# Side-chain preferences of a nanobody modelled against a staphylococcal XRE regulator

## The starting interface

The starting design was a nanobody (VHH) modelled against a largely helical surface of an XRE family transcriptional regulator from Staphylococcus, possibly a single domain of that protein. All structures and binding effects described here were computed, not measured.

Target sequence: MEYRNLENLKETLLEHAQELLKGLRNSEYTVQEISESSGIHQQQIYAYKDNRRNINNARFETLIKFENAYIYINNKQN

Starting nanobody: QVQLVESGGGLVQSGDSLRLSCTASGRDADPLLMGWYRQAPGKRRELVADILKSGTIKYADSVKGRFTISRDNTKDTVYLQMNSLKPEDTAVYYCNAFNANDLREYWGKGTQVTVSS

The two are predicted to dock like this:
């Protein structure tokens, strides 16, 4: 039975994380809000925000954590 | 462990509608992605539609405009509204979920949809 291609899921999560980081750089929300909703330490989020760490190289598990923040922000804005 | 239970399949005529439902349950259920695949005899299993908890949706080209996927995150339930059914839609439809808590993919047992001319 052919397994669903997790690469497509990862691509979508990456797009959401990139959108989230763009909003963070535009001060639409704070690093603290993203840290609390994702469970990712603020130091790591600052590294992504400031391009010291490349989001394109993030582990799948990290992208899932960013997705939790993405859901939080989208619910807040609706 | 997560269990997926589908319902709503059946035998209908061309042009009819059906609605499929699938509920994810279990101790650590957190279905980040839920969706539907189908497999017709002699063919590979193919994606029909899926939906993220965040609401992002993907459809197969063959069902766009006829099928609508939705989910209720409070019930961990995904729905597939299938309108304007064609004989080519005849297949076993499988619920699929990616569970964020254990990073595993789960499959339902499948429900038969048969569309007669």
């Amino acid at each position: 039975m052919e397994y669903r291609n997790l690469e497509n899921l990862k691509e979508t999560l990456l797009e959401h994380a990139q959108e989230l980081l763009k909003g963070l750089r535009n001060s639409e929300y704070t690093v603290q809000e993203i840290s609390e909703s994702s469970g990712i330490h603020q130091q790591q989020i600052y590294a992504y925000k400031d391009n010291r760490r490349n989001i394109n190289n993030a582990r799948f598990e990290t992208l899932i954590k960013f997705e939790n923040a993405y859901i939080y922000i989208n619910n807040k804005q609706n | 462990q997560v269990q997926l239970v589908e319902s709503g399949g059946g035998l209908v005529q061309s042009g009819d509608s059906l609605r499929l439902s699938c509920t994810a349950s279990g101790r650590d259920a957190d279905p980040l992605l839920m969706g539907w695949y189908r497999q017709a005899p002699g063919k590979r299993r193919e994606l029909v539609a899926d939906i993220l908890k965040s609401g992002t949706i993907k459809y197969a080209d063959s069902v766009k405009g006829r099928f609508t996927i939705s989910r209720d995150n409070t019930k961990d339930t995904v729905y597939l509204q299938m309108n304007s059914l064609k004989p080519e839609d005849t297949a076993v439809y499988y619920c699929n979920a990616f569970n964020a808590n254990d990073l595993r993919e789960y499959w339902g047992k499948g429900t038969q949809v048969t569309v007669s001319s």

Residues are numbered sequentially along each chain, not by an antibody scheme, and belong to the nanobody unless marked as the target's.

Leu32 and Leu33 of CDR1, Leu52 of CDR2 and Phe98 of CDR3 covered a hydrophobic patch that included target Leu6, Leu9, Leu13, Phe60 and Ile64. Ser54 and Thr56 formed hydrogen bonds to target Glu67 and His16, respectively, while Arg44 and Asp50 formed salt bridges to target Glu2 and Arg4. Each variant was built from, and compared with, the best design so far, called the parent sequence.

## The hydrophobic patch

Leu52Ile + Thr56Ile + Phe98Ile altered the leucine on target Leu9, Thr12 and Leu13, the threonine bonded to target His16, and the ring on target Leu6, Leu9, Phe60 and Ile64. The variant was predicted to be strongly deleterious and could not be placed reliably. Losing a broad aromatic surface, a hydroxyl or both could explain this.

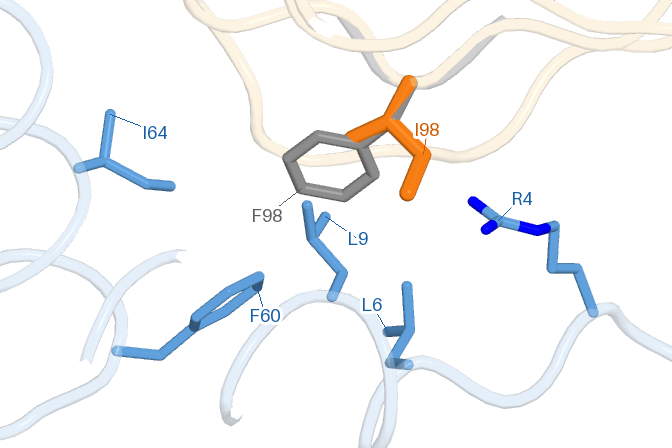
Phe98Ile overlaid on the parent pose near target Leu6, Leu9, Phe60 and Ile64, with the old side chain gray, the new one orange and target residues blue. Only one of the repeated predictions is pictured each time, with dashes for its possible hydrogen bonds; some don't hold up in repeat predictions, and the text doesn't count them.

In Leu32Lys + Leu33Tyr + Lys53Trp, the original Leu32 had touched target Ile64, Leu33 target Arg4 and Leu9, and Lys53 target Ile71. The swaps were expected to reduce affinity greatly, so the starting design remained the parent. No dependable binding mode emerged, perhaps because a charge and two bulky rings fitted poorly against this surface.

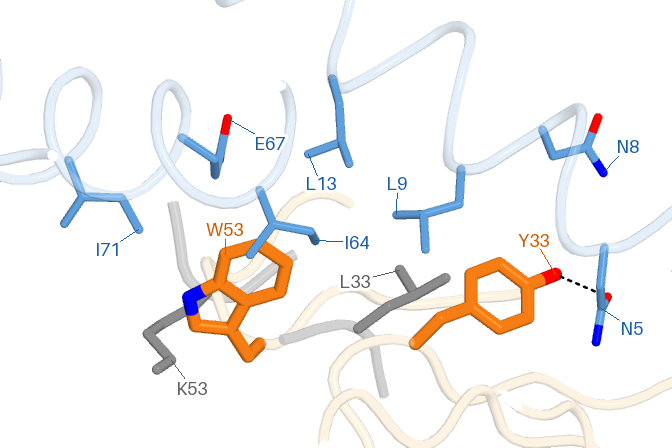
Lys53Trp and Leu33Tyr among target residues including Asn5, Leu9, Glu67 and Ile71.

## The CDR3 edge and the CDR2 flank

Leu103Met + Glu105Gln changed two CDR3 residues that lay against target Glu61 and Tyr3, respectively. The pair was predicted to be beneficial and was carried forward. Met103 reached target Phe60 and Ile64 as well as Glu61, and Gln105 rested on target Arg4. Flexible methionine may follow the hydrophobic surface better, and removing a negative charge may suit a region containing target Glu2 and Glu61.

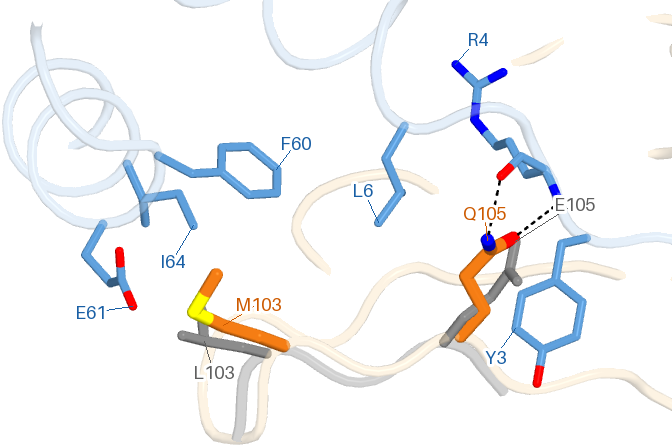
Leu103Met and Glu105Gln with target Tyr3, Arg4, Phe60, Glu61 and Ile64.

Asp28Asn + Pro31Ile + Leu52Val combined two CDR1 positions lacking stable contacts with the leucine then touching target Leu9 and Leu13. The variant was predicted to bind more tightly and became the parent sequence. Val52 kept only target Leu9, but hydrogen bonds appeared elsewhere, from Asn96 and Gln105 to target Asn5 and from Gln105 to the backbone of target Glu2. The benefit may therefore have come indirectly, through a small resettling that cannot be assigned to one swap.

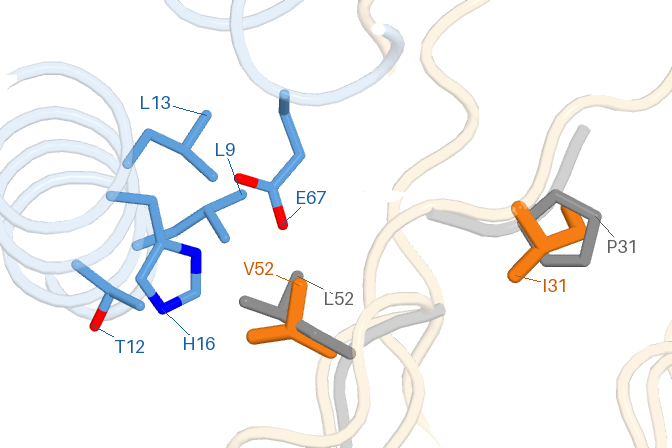
Leu52Val and Pro31Ile with target Leu9, Thr12, Leu13, His16 and Glu67.

Lys58Arg + Ala100Ser replaced residues that only grazed target Asn8 and Ile64, respectively. The swaps were predicted to stabilize the complex, and both joined the parent sequence. Arg58 lay against target Asn8 and hydrogen-bonded to it, and Ser100 settled onto target Ile64, although framework Tyr37 lost a hydrogen bond to target Asn5. Arginine's longer reach and multiple donors plausibly suit the asparagine amide, though either swap could have contributed.

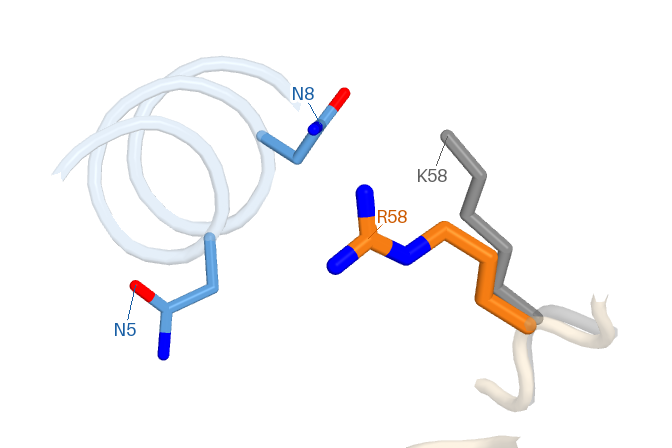
Lys58Arg beside target Asn5 and Asn8.

Asp50Ile + Ser54Trp removed an aspartate that by then only brushed target Asn5, and a serine that bonded to target Glu67 while touching target Tyr70 and Ile71. The combination was predicted to be highly damaging, and its orientation on the target was uncertain. Tryptophan probably could not reproduce the close polar contact of a small serine.

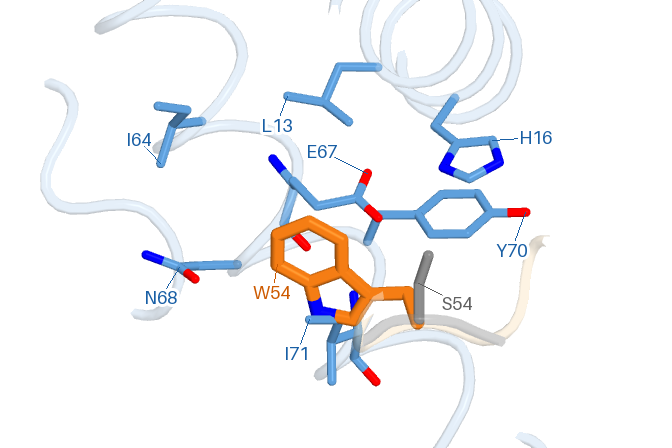
Ser54Trp overlaid on the parent pose near target His16, Glu67, Tyr70 and Ile71.

## Around target Leu9 and Ile64

Leu33Met + Arg58Ser + Phe98Tyr changed the leucine on target Asn5 and Leu9, the arginine on target Asn8, and the ring on target Leu6, Leu9 and Phe60. The variant was predicted to bind much more weakly. Met33 retained only target Leu9 and Ser58 made no lasting contact, although Tyr98 added target Ile64 and Tyr37 regained target Asn5. The lost arginine bond, or a hydroxyl placed in the hydrophobic patch, may have outweighed those gains.

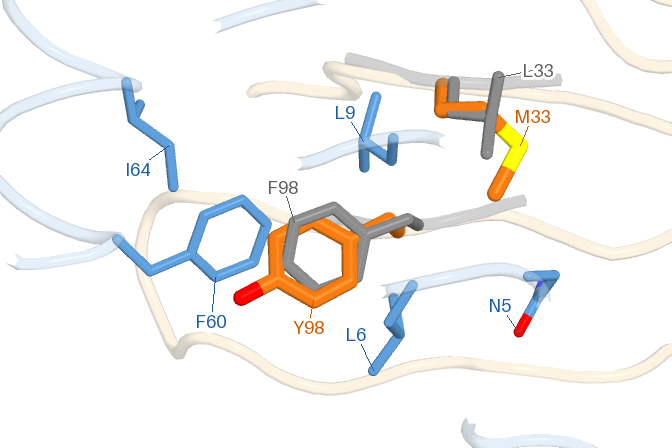
Phe98Tyr and Leu33Met with target Asn5, Leu6, Leu9, Phe60 and Ile64.

Ile57Pro + Ser100Val involved a CDR2 residue with no persistent contact and the serine on target Ile64. It was predicted to destabilize the complex markedly. Val100 still touched target Ile64, but Leu32 lost that contact, Met103 left target Glu61, and Val52 moved from target Leu9 to Thr12. Proline, itself making no stable contact, may have distorted the backbone supporting CDR2.

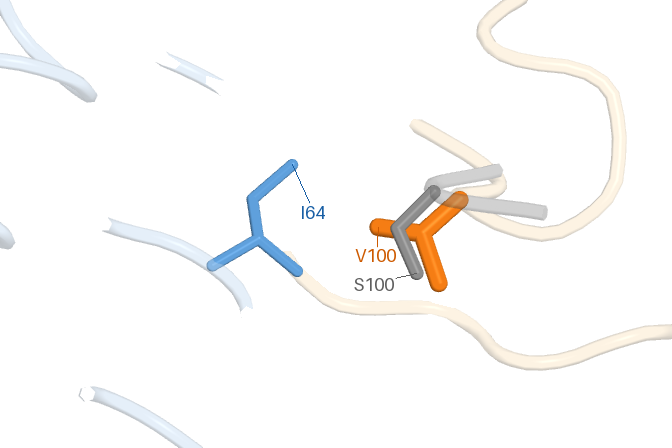
Ser100Val next to target Ile64.

## CDR3 and the target's N-terminal region

In Ile31Val + Met103Gln + Gln105Asp, Ile31 had no regular partner, Met103 had covered target Phe60, Glu61 and Ile64, and Gln105 had engaged target Glu2, Asn5 and Leu6. The set was expected to reduce affinity sharply and gave no well-defined complex. Glutamine is probably too polar for the methionine site, and aspartate cannot donate hydrogen bonds as the longer amide can.

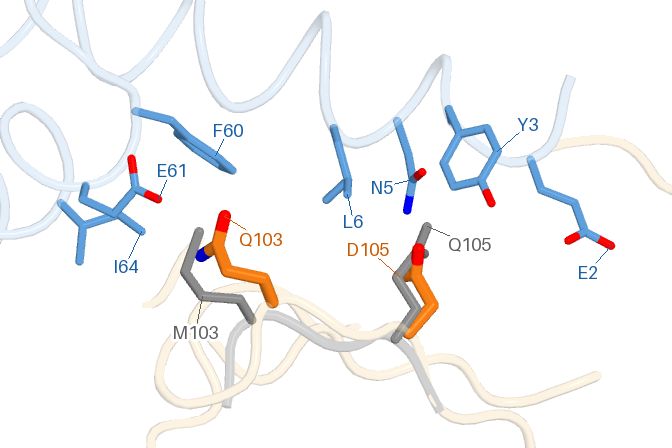
Met103Gln and Gln105Asp overlaid on the parent pose near target Glu2, Asn5, Phe60, Glu61 and Ile64.

Leu33Tyr + Ser54Tyr + Met103Ile changed one residue in each loop, whose partners included target Leu9, Glu67 and Phe60, respectively. It was predicted to be severely deleterious, with no trustworthy placement. The two rings may have crowded their sites, and branched isoleucine may have lacked methionine's reach.

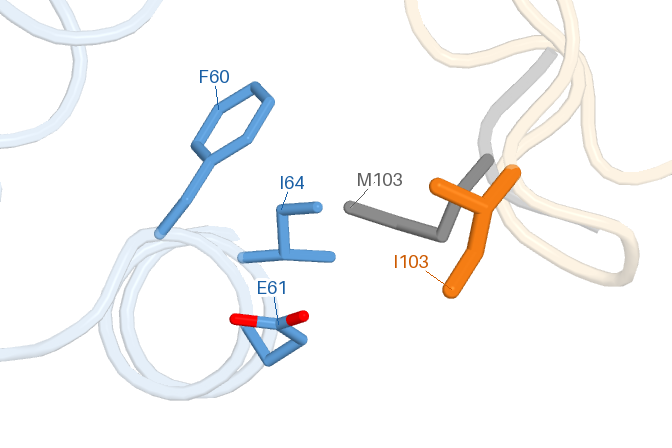
Met103Ile overlaid on the parent pose beside target Phe60, Glu61 and Ile64.

Leu33Ile + Gln105Thr exchanged the leucine on target Asn5 and Leu9 and the glutamine bonded to target Glu2 and Asn5. Far weaker binding was predicted, and the arrangement of the chains was unresolved. Threonine was probably too short to make both hydrogen bonds, and isoleucine's different branching may have added to the cost.

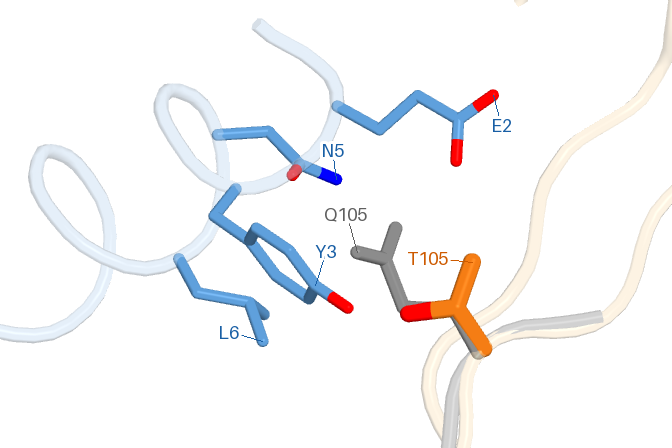
Gln105Thr overlaid on the parent pose near target Glu2, Tyr3, Asn5 and Leu6.

## CDR1 and the polar rim

Leu32Ile + Asn96Ala altered the leucine spanning target Leu9 and Ile64 and the asparagine bonded to target Asn5. The pair was predicted to be very damaging. Ile32 lay against target Glu67 instead, Ala96 had no stable partner, and Gln105 lost target Leu6. Both the displaced hydrophobic packing and the missing hydrogen bond were plausible causes.

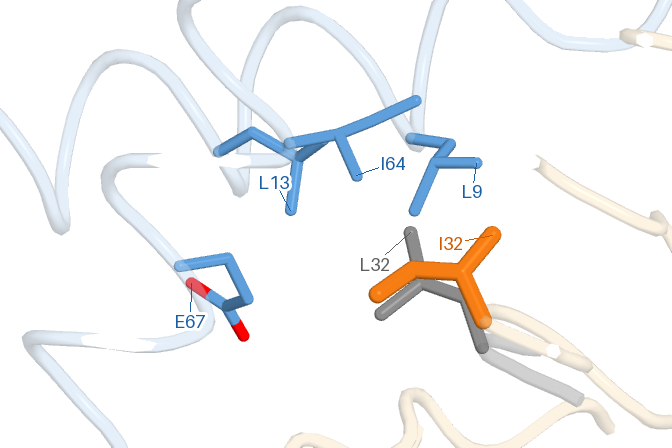
Leu32Ile with target Leu9, Leu13, Ile64 and Glu67.

Leu32Ile + Asp50Asn paired the same leucine swap with a change to the aspartate at the fringe of target Asn5. It was predicted to destabilize the complex substantially. The nanobody shifted, Ile32 touched target Ile64 and Glu67, and Asn50 held no contact. Both Ile32 variants lost this position's contact with target Leu9, suggesting that leucine's shape mattered, although the swap was never tested alone.

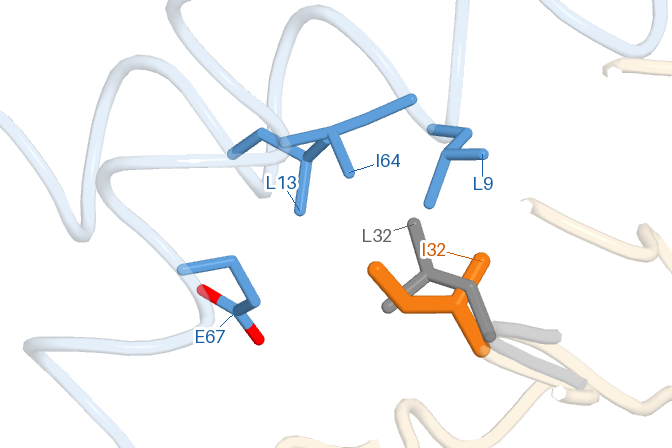
Leu32Ile in this variant, shown among target Leu9, Leu13, Ile64 and Glu67.

Val52Leu + Arg58Lys + Gln105Leu restored two starting residues, at positions touching target Leu9 and Asn8, and replaced the glutamine bonded to target Glu2 and Asn5. A large loss of affinity was predicted. Leu52 kept target Leu9, Lys58 scarcely reached target Asn8, and Leu105 touched target Glu2 and Leu6 without hydrogen bonding. Elsewhere, Tyr37 replaced Asn96 on target Asn5, Leu32 moved from target Ile64 to Leu13, and Thr56 left target Thr12. Nonpolar packing apparently could not substitute for the rim's hydrogen bonds.

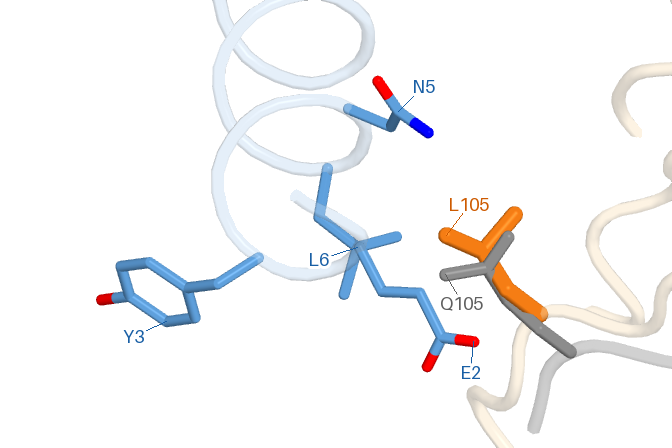
Gln105Leu with target Glu2, Tyr3, Asn5 and Leu6.

Leu32Lys + Asp50Ala changed the leucine on target Leu9 and Ile64 and the aspartate near target Asn5. It was predicted to be strongly deleterious and yielded no convincing pose. As in the earlier Lys32 variant, a charge on the hydrophobic patch was a likely cause.

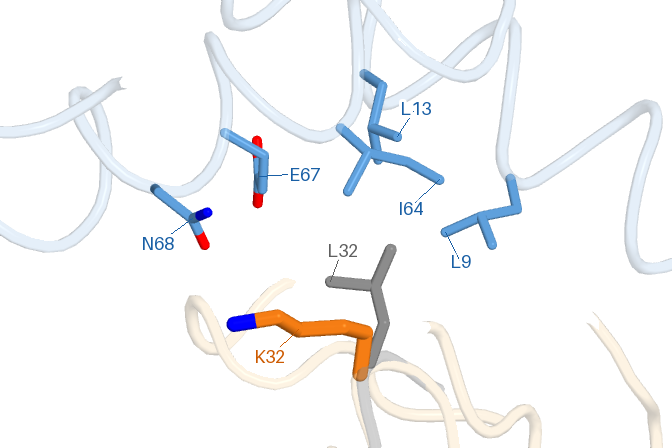
Leu32Lys overlaid on the parent pose near target Leu9, Leu13, Ile64 and Glu67.

Leu33Trp + Arg58His replaced the leucine on target Asn5 and Leu9 and the arginine bonded to target Asn8. The variant was predicted to bind far more weakly, and its position remained uncertain. Tryptophan may have been too large for the leucine site, and histidine too short to preserve the hydrogen bond.

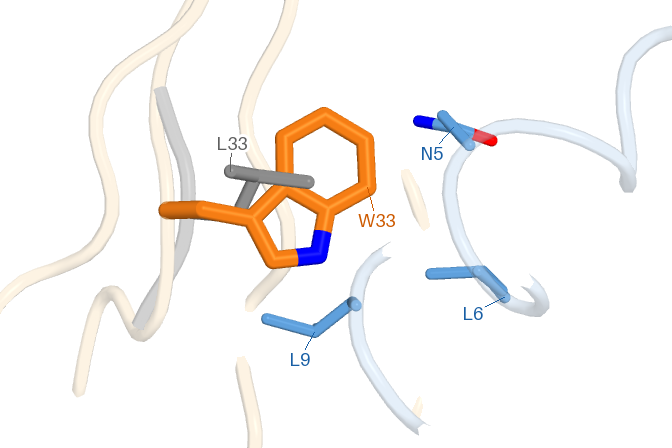
Leu33Trp overlaid on the parent pose beside target Asn5, Leu6 and Leu9.

Asp30Asn + Met103Glu + Gln105Asp altered an aspartate skimming target Asn68, the methionine on target Phe60, Glu61 and Ile64, and the glutamine on target Glu2, Asn5 and Leu6. The swaps were predicted to be highly damaging, and no reliable complex was obtained. The new carboxylates may have been repelled by target Glu61 and Glu2.

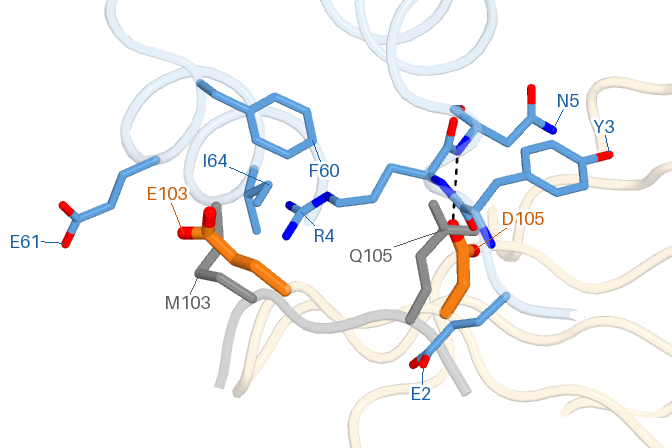
Gln105Asp and Met103Glu with target Glu2, Arg4, Asn5, Phe60, Glu61 and Ile64.

## The whole interface

The best design carried Asp28Asn + Pro31Ile + Leu52Val + Lys58Arg + Ala100Ser + Leu103Met + Glu105Gln. It was predicted to bind far more tightly than the starting design, and its interface was modelled with confidence.

Final nanobody: QVQLVESGGGLVQSGDSLRLSCTASGRNADILLMGWYRQAPGKRRELVADIVKSGTIRYADSVKGRFTISRDNTKDTVYLQMNSLKPEDTAVYYCNAFNSNDMRQYWGKGTQVTVSS

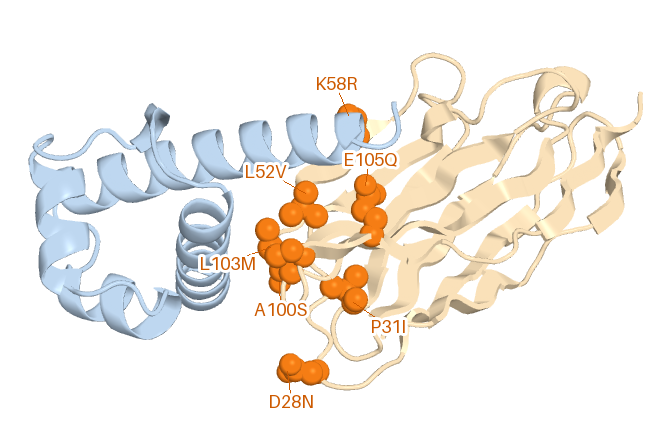
The whole final complex, with the target pale blue, the nanobody pale orange and side chains that differ from the start as orange spheres.

Because every variant combined swaps, the preferences at single positions are inferences. The predictions favored a hydrophobic center of Leu32, Leu33, Val52, Phe98 and a flexible Met103 over target Leu6, Leu9, Phe60 and Ile64, with a small Ser100 alongside. Around it they favored hydrogen-bonding side chains of suitable length: Ser54 for target Glu67, Thr56 for target His16, Arg58 for target Asn8, and Asn96 and Gln105 for target Asn5, with Gln105 also reaching the backbone of target Glu2.

The predictions disfavored lysine or isoleucine at nanobody position 32, large aromatics at 33 and 54, proline at 57, polar residues at 103, and acidic, short or nonpolar residues at 105. They also favored keeping Asp50, although its slight contact did not explain why. Overall, the modelled target preferred closely fitted nonpolar side chains bordered by hydrogen bonds over added bulk.